# Nanobody variants against a bacterial DUF5606 domain-containing protein

The target is a bacterial DUF5606 domain-containing protein.

Target sequence: MEFNKIIAVTGKPGLFEILSQTKTGVIVKSIVDGKRFPITATHNVSLLENIAIYTYEEEVPLAKIFKNIADKEDNKEAISHKESAAKLTEYFSEILPDFDEERVYASNIKKVIQWYNTLAKANFDFNTLAVEAVTAEEEE

Starting nanobody, numbered sequentially along the chain: QLQLVESGGGLVQAGGSMRLSCAASRNISGYIMGWHRQAPGKQRELVAKIAREFPYYADSVKGRFTISRDNTKNTVYLQMNSLKVEDTAVYYCAATNQFYWETYWGQGTQVTVSS

A model of the two together, with the target as the first chain:
């Protein structure tokens, strides 16, 4: 399972792995239940590797957030996304102390934690995330 | 913070072609890019959008317009063929981040199709 093939789909719970490309879209597999189905241009999709979290200075890639959570939790599940907004925000402040509290809402934080836990339950190898600070090898 | 700048608009005869460009101030690979237009006295309407490499078109332009993106240049294009007088509008580039539910807009470029 490669992080650059993991997507979220608006209106569909969970995460999906891109398996192949078709003329009209992609075939995906649900990470939660393993079911396969097509995703087309009528769907709104977000590639997780392209998501970044706002901070007061620079945006931080979601992959780095996941690596930070994994390091804190020894690659195990984090707190439940069903915790109160206050608890989720406090947890996230430990992971990313600099996050922009005016632009990052509790619902965003809940989604990040839920996605992390979905990947952790699927035994995603967070050590494969190449998430050094964007210093010498920024890819563009 | 994301800034979008449209170019390529102007005057064109009906039946002609025109290509609009939208330059973004930063990486657009995480955004749904789109073109909207607003004719005088009408509401702004979606013309086309592209999520990754999968385009969507309004019925009124399907088959005549083509949206594309070049993530290495942070640029989105709208190729407009077989232009009609009713395509006359200000065309706006839009970038939507679905994680934050934010849409950024350019200032628009005028397209005028004369008969």
């Amino acid at each position: 399972m490669e992080f650059n093939k993991i997507i979220a789909v608006t209106g569909k719970p969970g995460l999906f792995e891109i398996l192949s490309q078709t003329k009209t879209g992609v075939i995906v597999k649900s990470i939660v239940d393993g079911k396969r189905f097509p995703i087309t241009a009528t769907h709104n999709v977000s590639l997780l590797e392209n998501i970044a979290i706002y901070t007061y200075e620079e945006e931080v890639p979601l992959a780095k957030i996941f690596k930070n959570i994994a390091d804190k939790e020894d690659n195990k599940e984090a707190i439940s996304h069903k915790e109160s907004a206050a608890k989720l925000t406090e947890y996230f402040s430990e992971i990313l102390p600099d996050f922009d509290e005016e632009r990052v809402y509790a619902s965003n934080i809940k989604k990040v934690i839920q996605w992390y836990n979905t990947l952790a339950k699927a035994n995603f190898d967070f050590n494969t995330l190449a998430v050094e600070a964007v210093t010498a090898e920024e890819e563009e | 913070q994301l800034q979008l700048v449209e170019s390529g608009g102007g005057l064109v005869q009906a039946g002609g072609s025109m290509r609009l460009s939208c330059a973004a101030s930063r990486n657009i690979s995480g955004y749904i890019m789109g073109w909207h237009r607003q004719a005088p006295g009408k509401q702004r309407e979606l013309v086309a959008k592209i999520a990754r490499e999968f385009p969507y078109y309004a019925d009124s332009v399907k088959g005549r317009f083509t949206i594309s993106r070049d993530n290495t240049k942070n640029t989105v294009y709208l190729q407009m063929n077989s232009l009609k007088v009713e395509d006359t509008a200000v065309y706006y580039c839009a970038a939507t981040n679905q994680f934050y539910w934010e849409t950024y807009w350019g200032q628009g470029t005028q397209v005028t199709v004369s008969s």

All structures and binding effects described here come from computational predictions of the complex, not from measurements.

## 1. Pro55Ala

Pro55Ala, in CDR2 of the binder, is predicted to be neutral. Proline and alanine both only graze target Ala41, so there appears to be little to gain or lose. The starting design remains the running best.

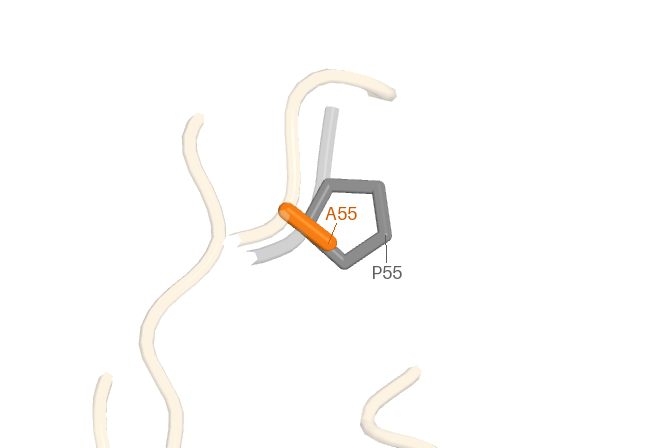
Pro55Ala, with the old binder laid onto the new pose, the old side chain gray and the new one orange; target residues, blue in close-ups, are too distant to appear here. In every panel, a dashed line is a polar contact in that particular model; only those that persist from model to model count as bonds in the text.

## 2. Phe99Leu

The CDR3 mutation Phe99Leu ranks worse and is dropped. Phenylalanine sits against target Ile51 and Ile53 and the helical residues Asn108, Lys111, Val112 and Trp115, with a backbone hydrogen bond to Asn108. Leucine may fit this largely hydrophobic pocket less well, but the variant cannot be placed reliably.

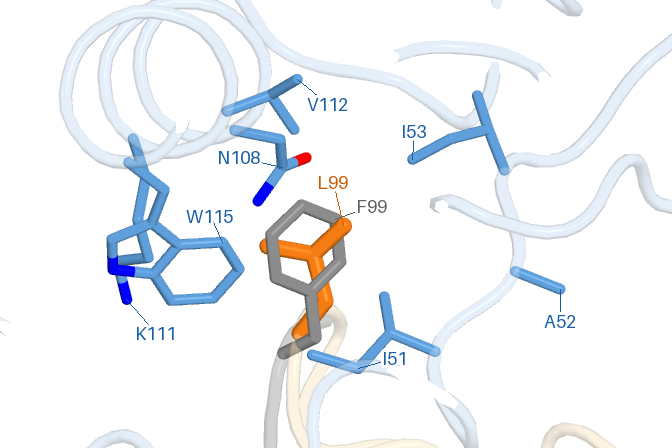
Phe99Leu with target Ile51, Ile53, Asn108, Lys111, Val112 and Trp115.

## 3. Tyr100Asn

Predicted binding is weaker with Tyr100Asn in CDR3, so tyrosine stays. It hydrogen-bonds to the backbone of target Ala52 and Tyr54 and rests against target Tyr54, Val104 and Asn108. Asparagine is probably too short to do both jobs, although its pose is uncertain.

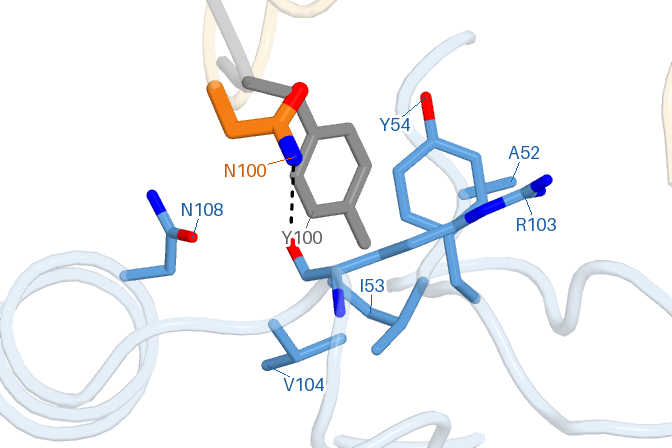
Tyr100Asn with target Ala52, Tyr54, Val104 and Asn108.

## 4. Gly30Arg

Gly30Arg, in CDR1, is predicted to strengthen binding and enters the running best. Glycine hardly reaches target Asn50, whereas arginine lies against it, and the added surface plausibly accounts for the gain. Elsewhere, binder Tyr56 picks up target Ala41, while binder Phe54 loses contact with target Gly25 and Ala41.

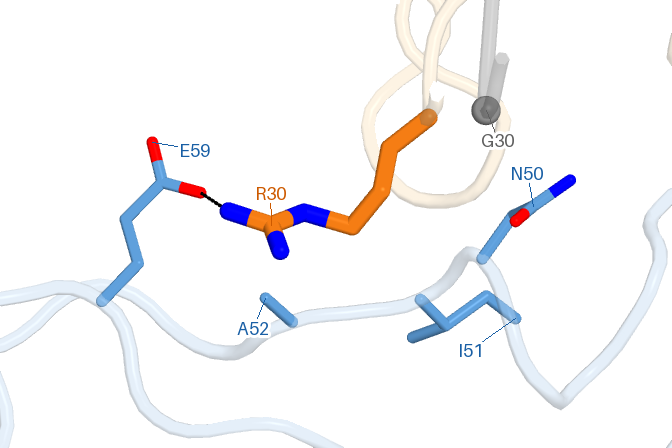
Gly30Arg with target Asn50, Ile51, Ala52 and Glu59.

## 5. Phe99Gly

Phe99Gly ranks far worse than the running best and is discarded. It removes the ring that occupies the pocket around target Ile51, Ile53 and Trp115, and no dependable pose emerges. An empty pocket and a more flexible CDR3 are both possible causes.

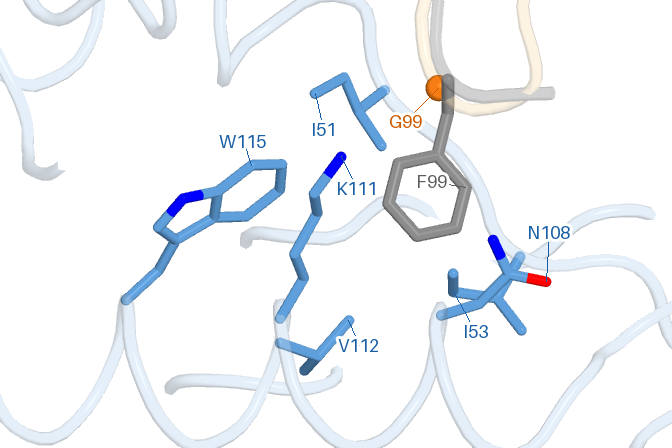
Phe99Gly with target Ile51, Ile53, Asn108, Lys111, Val112 and Trp115.

## 6. Phe99Tyr

The predicted effect of Phe99Tyr is strongly negative, and the running best is unchanged. Tyrosine adds only a hydroxyl to the ring that contacts target Ile51, Ile53 and Val112. The new contacts are too uncertain to interpret, but the outcome suggests that the pocket tolerates extra length or polarity on the ring poorly.

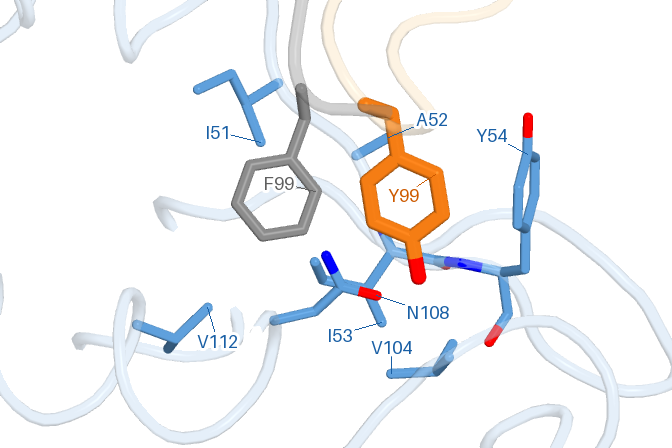
Phe99Tyr laid onto the earlier design's pose, with target Ile51, Ile53, Tyr54, Val104, Asn108 and Val112.

## 7. Tyr56Glu

Tyr56Glu, in CDR2, is predicted to weaken binding and is not kept. Both side chains touch target Ala41, and binder Phe54 even regains target Gly25, so the contacts do not explain the loss. A charge may be costly beside this nonpolar residue.

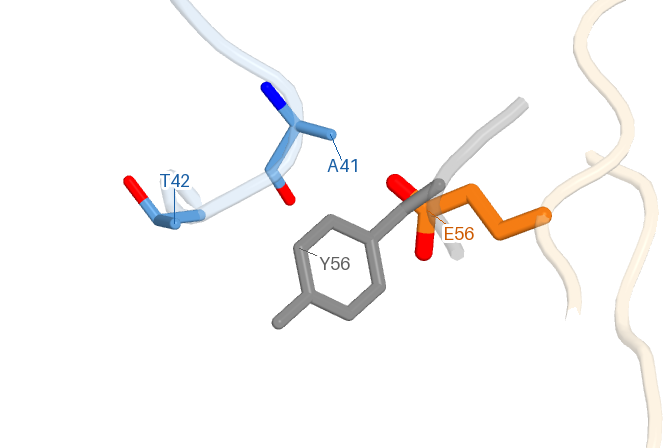
Tyr56Glu with target Ala41 and Thr42.

## 8. Phe99Met

Predicted binding is stronger with Phe99Met, which joins Arg30 in the running best. Methionine keeps the contacts with target Ile51, Ile53, Asn108 and Trp115 but gives up Lys111 and Val112. Nearby, binder Trp101 gains target Val45.

Since leucine, glycine and tyrosine each rank below phenylalanine, shape seems to matter as well as hydrophobicity. The flexible, unbranched methionine may adapt to the pocket and let the neighboring loop residues settle.

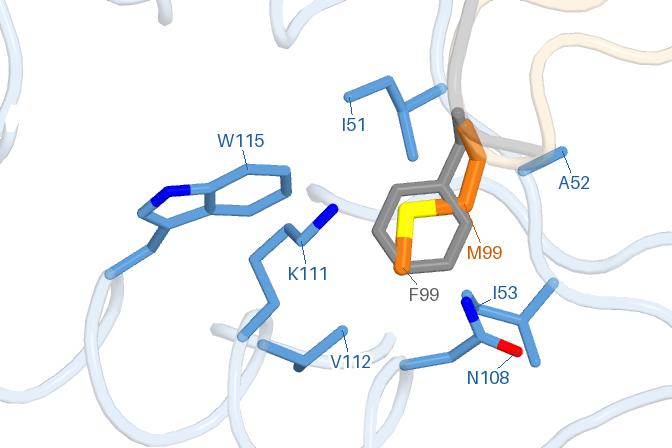
Phe99Met with target Ile51, Ile53, Asn108, Lys111, Val112 and Trp115.

## 9. Trp101Gly

Trp101Gly, in CDR3, is predicted to be highly deleterious and is rejected. Tryptophan covers target Asn44 and Val45, while glycine makes no lasting contact. Binder Gln98 also loses its backbone hydrogen bond to target Ser46, and binder Tyr56 shifts from target Ala41 to His43. New contacts of binder Lys49 with target His43 and binder Tyr100 with target Val104 do not compensate. The large indole probably supports the loop as well as supplying surface.

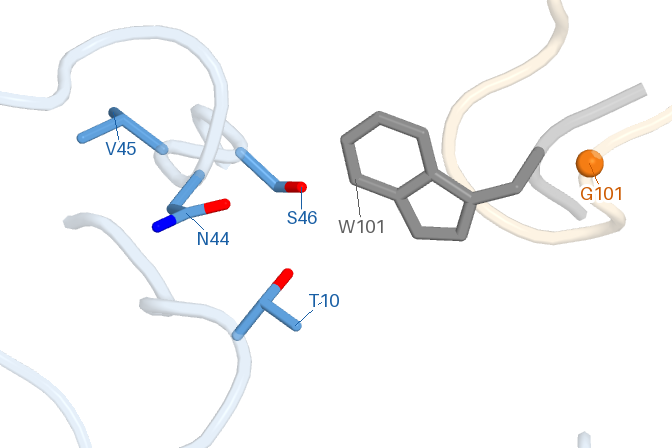
Trp101Gly with target Thr10, Asn44, Val45 and Ser46.

## 10. Tyr100Arg

With Tyr100Arg the design ranks far worse, so tyrosine is retained. Arginine abandons target Tyr54 and Asn108, instead contacting target Arg103 and Tyr105 and hydrogen-bonding to both (to Arg103 through its backbone). Binder Glu102 also loses its hydrogen bond to target Tyr54. Added contacts from binder Leu46 and Lys49 around target Ala41 and His43 do not offset these changes. Together with the asparagine result, this suggests that the site prefers an aromatic ring against target Tyr54.

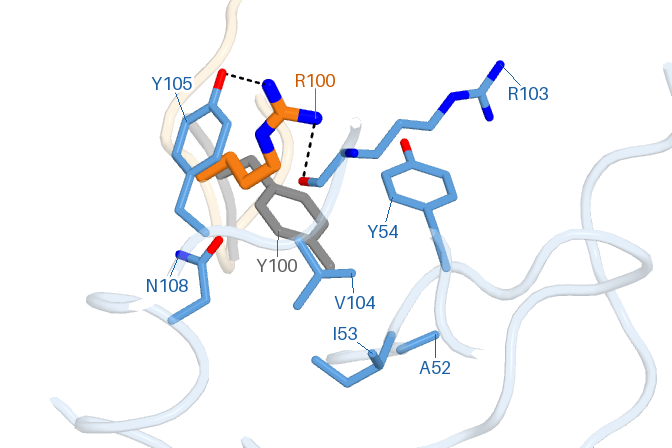
Tyr100Arg with target Tyr54, Arg103, Tyr105 and Asn108.

## 11. Lys49Ile

The CDR2 mutation Lys49Ile has a negative predicted effect and is set aside. Lysine donates a hydrogen bond to the backbone of target Ala41, which the isoleucine side chain cannot do. Isoleucine leans on target His43 instead, and binder Trp101 loses target Val45. The new nonpolar contact seems a poor exchange for these interactions.

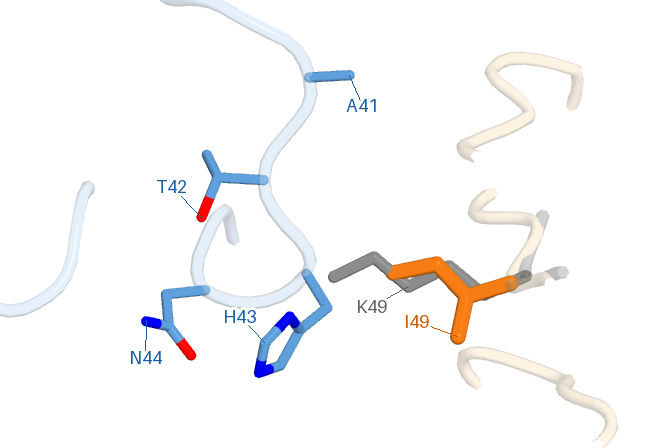
Lys49Ile with target Ala41, Thr42, His43 and Asn44.

## 12. Tyr56Phe

Tyr56Phe ranks far better and is carried forward with Arg30 and Met99. Tyrosine contacts only target Ala41, whereas phenylalanine nestles among target Gly25, Val26, Ile39, Thr40, Ala41 and Val45. Binder Lys49 and framework residue Leu46 also close against target Ala41, and Lys49 adds a hydrogen bond to the backbone of target His43.

Removing the hydroxyl probably lets the ring enter a mostly nonpolar patch without burying a polar group. The poorer rank of glutamate here fits that interpretation.

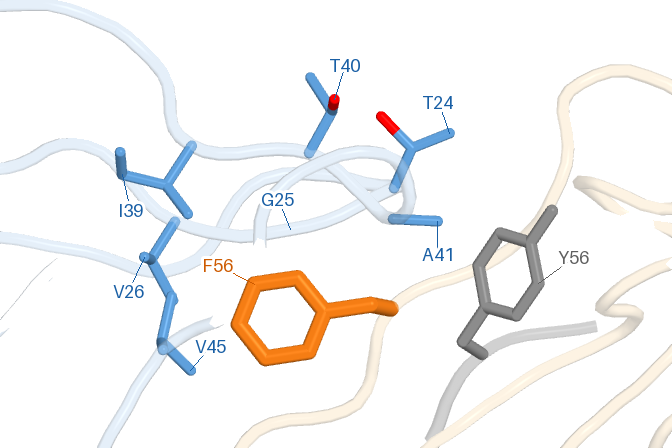
Tyr56Phe with target Gly25, Val26, Ile39, Thr40, Ala41 and Val45.

## 13. Tyr57Asn

Predicted binding is about the same with Tyr57Asn in CDR2, and the running best keeps tyrosine. The main chain of binder Tyr57 hydrogen-bonds to that of target Thr24, while asparagine only brushes target Lys23, Thr24 and Ala41. Binder Phe54 also loses target Gln21 and Leu47. The contacts leave it unclear why these losses cost so little.

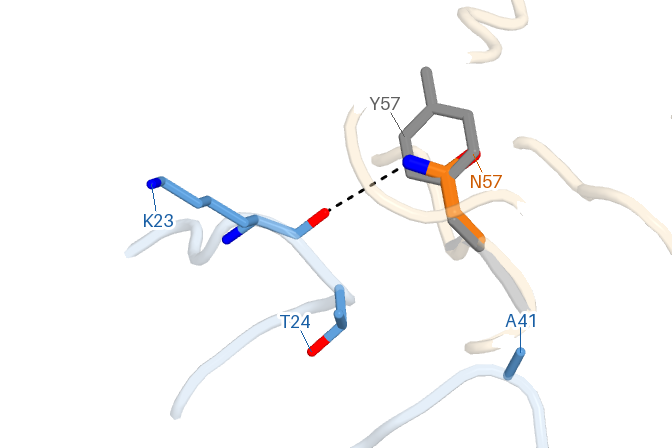
Tyr57Asn with target Lys23, Thr24 and Ala41.

## 14. Arg26Leu

Arg26Leu, in CDR1, is predicted to be neutral and is not adopted. Arginine forms a salt bridge with target Glu59 in the starting design but has no persistent target contact in the running best. Leucine has none either, which likely explains the indifference.

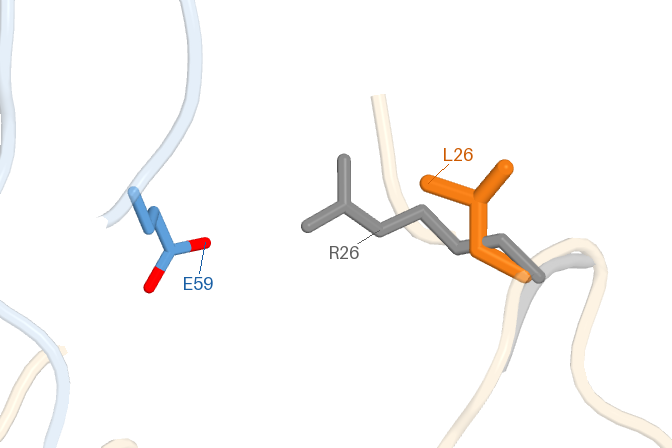
Arg26Leu with target Glu59.

## 15. Arg30Asn

Arg30Asn ranks about level with the running best, so arginine remains. Arginine lies against target Asn50 and Ala52, while asparagine keeps the Asn50 contact and adds a hydrogen bond to it. The earlier gain over glycine therefore seems to come from reaching this loop, with no need for a positive charge.

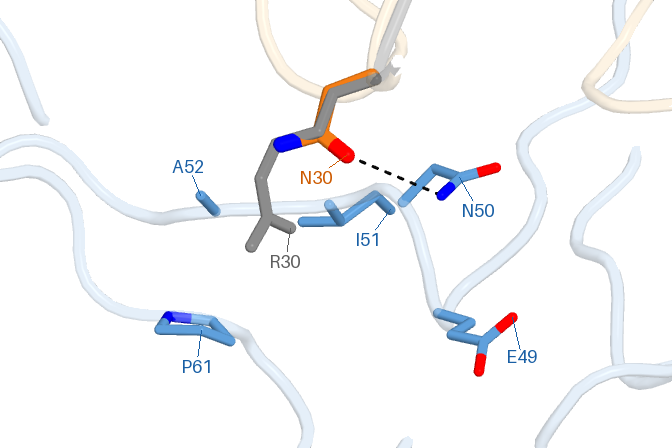
Arg30Asn with target Glu49, Asn50, Ile51, Ala52 and Pro61.

## Overall best design and target preferences

The best design carries Gly30Arg, Tyr56Phe and Phe99Met. It ranks far better than the start, and its interface is predicted with confidence.

Final sequence: QLQLVESGGGLVQAGGSMRLSCAASRNISRYIMGWHRQAPGKQRELVAKIAREFPFYADSVKGRFTISRDNTKNTVYLQMNSLKVEDTAVYYCAATNQMYWETYWGQGTQVTVSS

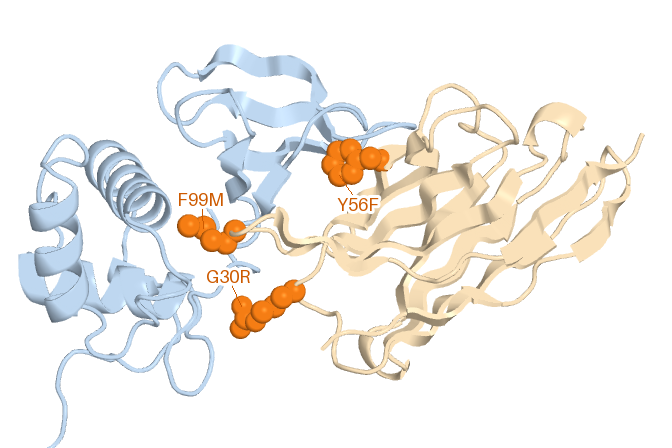
The whole final complex, with the target pale blue, the binder pale orange and the side chains that differ from the start shown as orange spheres.

The predictions favor a binder that fills two nonpolar sites with well-fitting side chains. At binder position 99, methionine suits the pocket of target Ile51, Ile53 and Trp115 best among the residues tried, followed by phenylalanine. At position 56, phenylalanine suits the patch around target Val26, Ile39 and Val45.

Around these anchors, the predictions favor aromatic binder residues Tyr100 and Trp101, a hydrogen-bond donor such as Lys49, and a side chain at position 30 that reaches target Asn50. Binder Arg52, Phe54, Gln98 and Glu102 also contribute modelled contacts but are untested, while positions 26, 55 and 57 tolerate the mutations tried.

The predictions disfavor a hydroxyl-bearing ring at either anchor, glutamate at 56, leucine or glycine at 99, isoleucine at 49, and loss of the aromatic side chain at 100 or 101.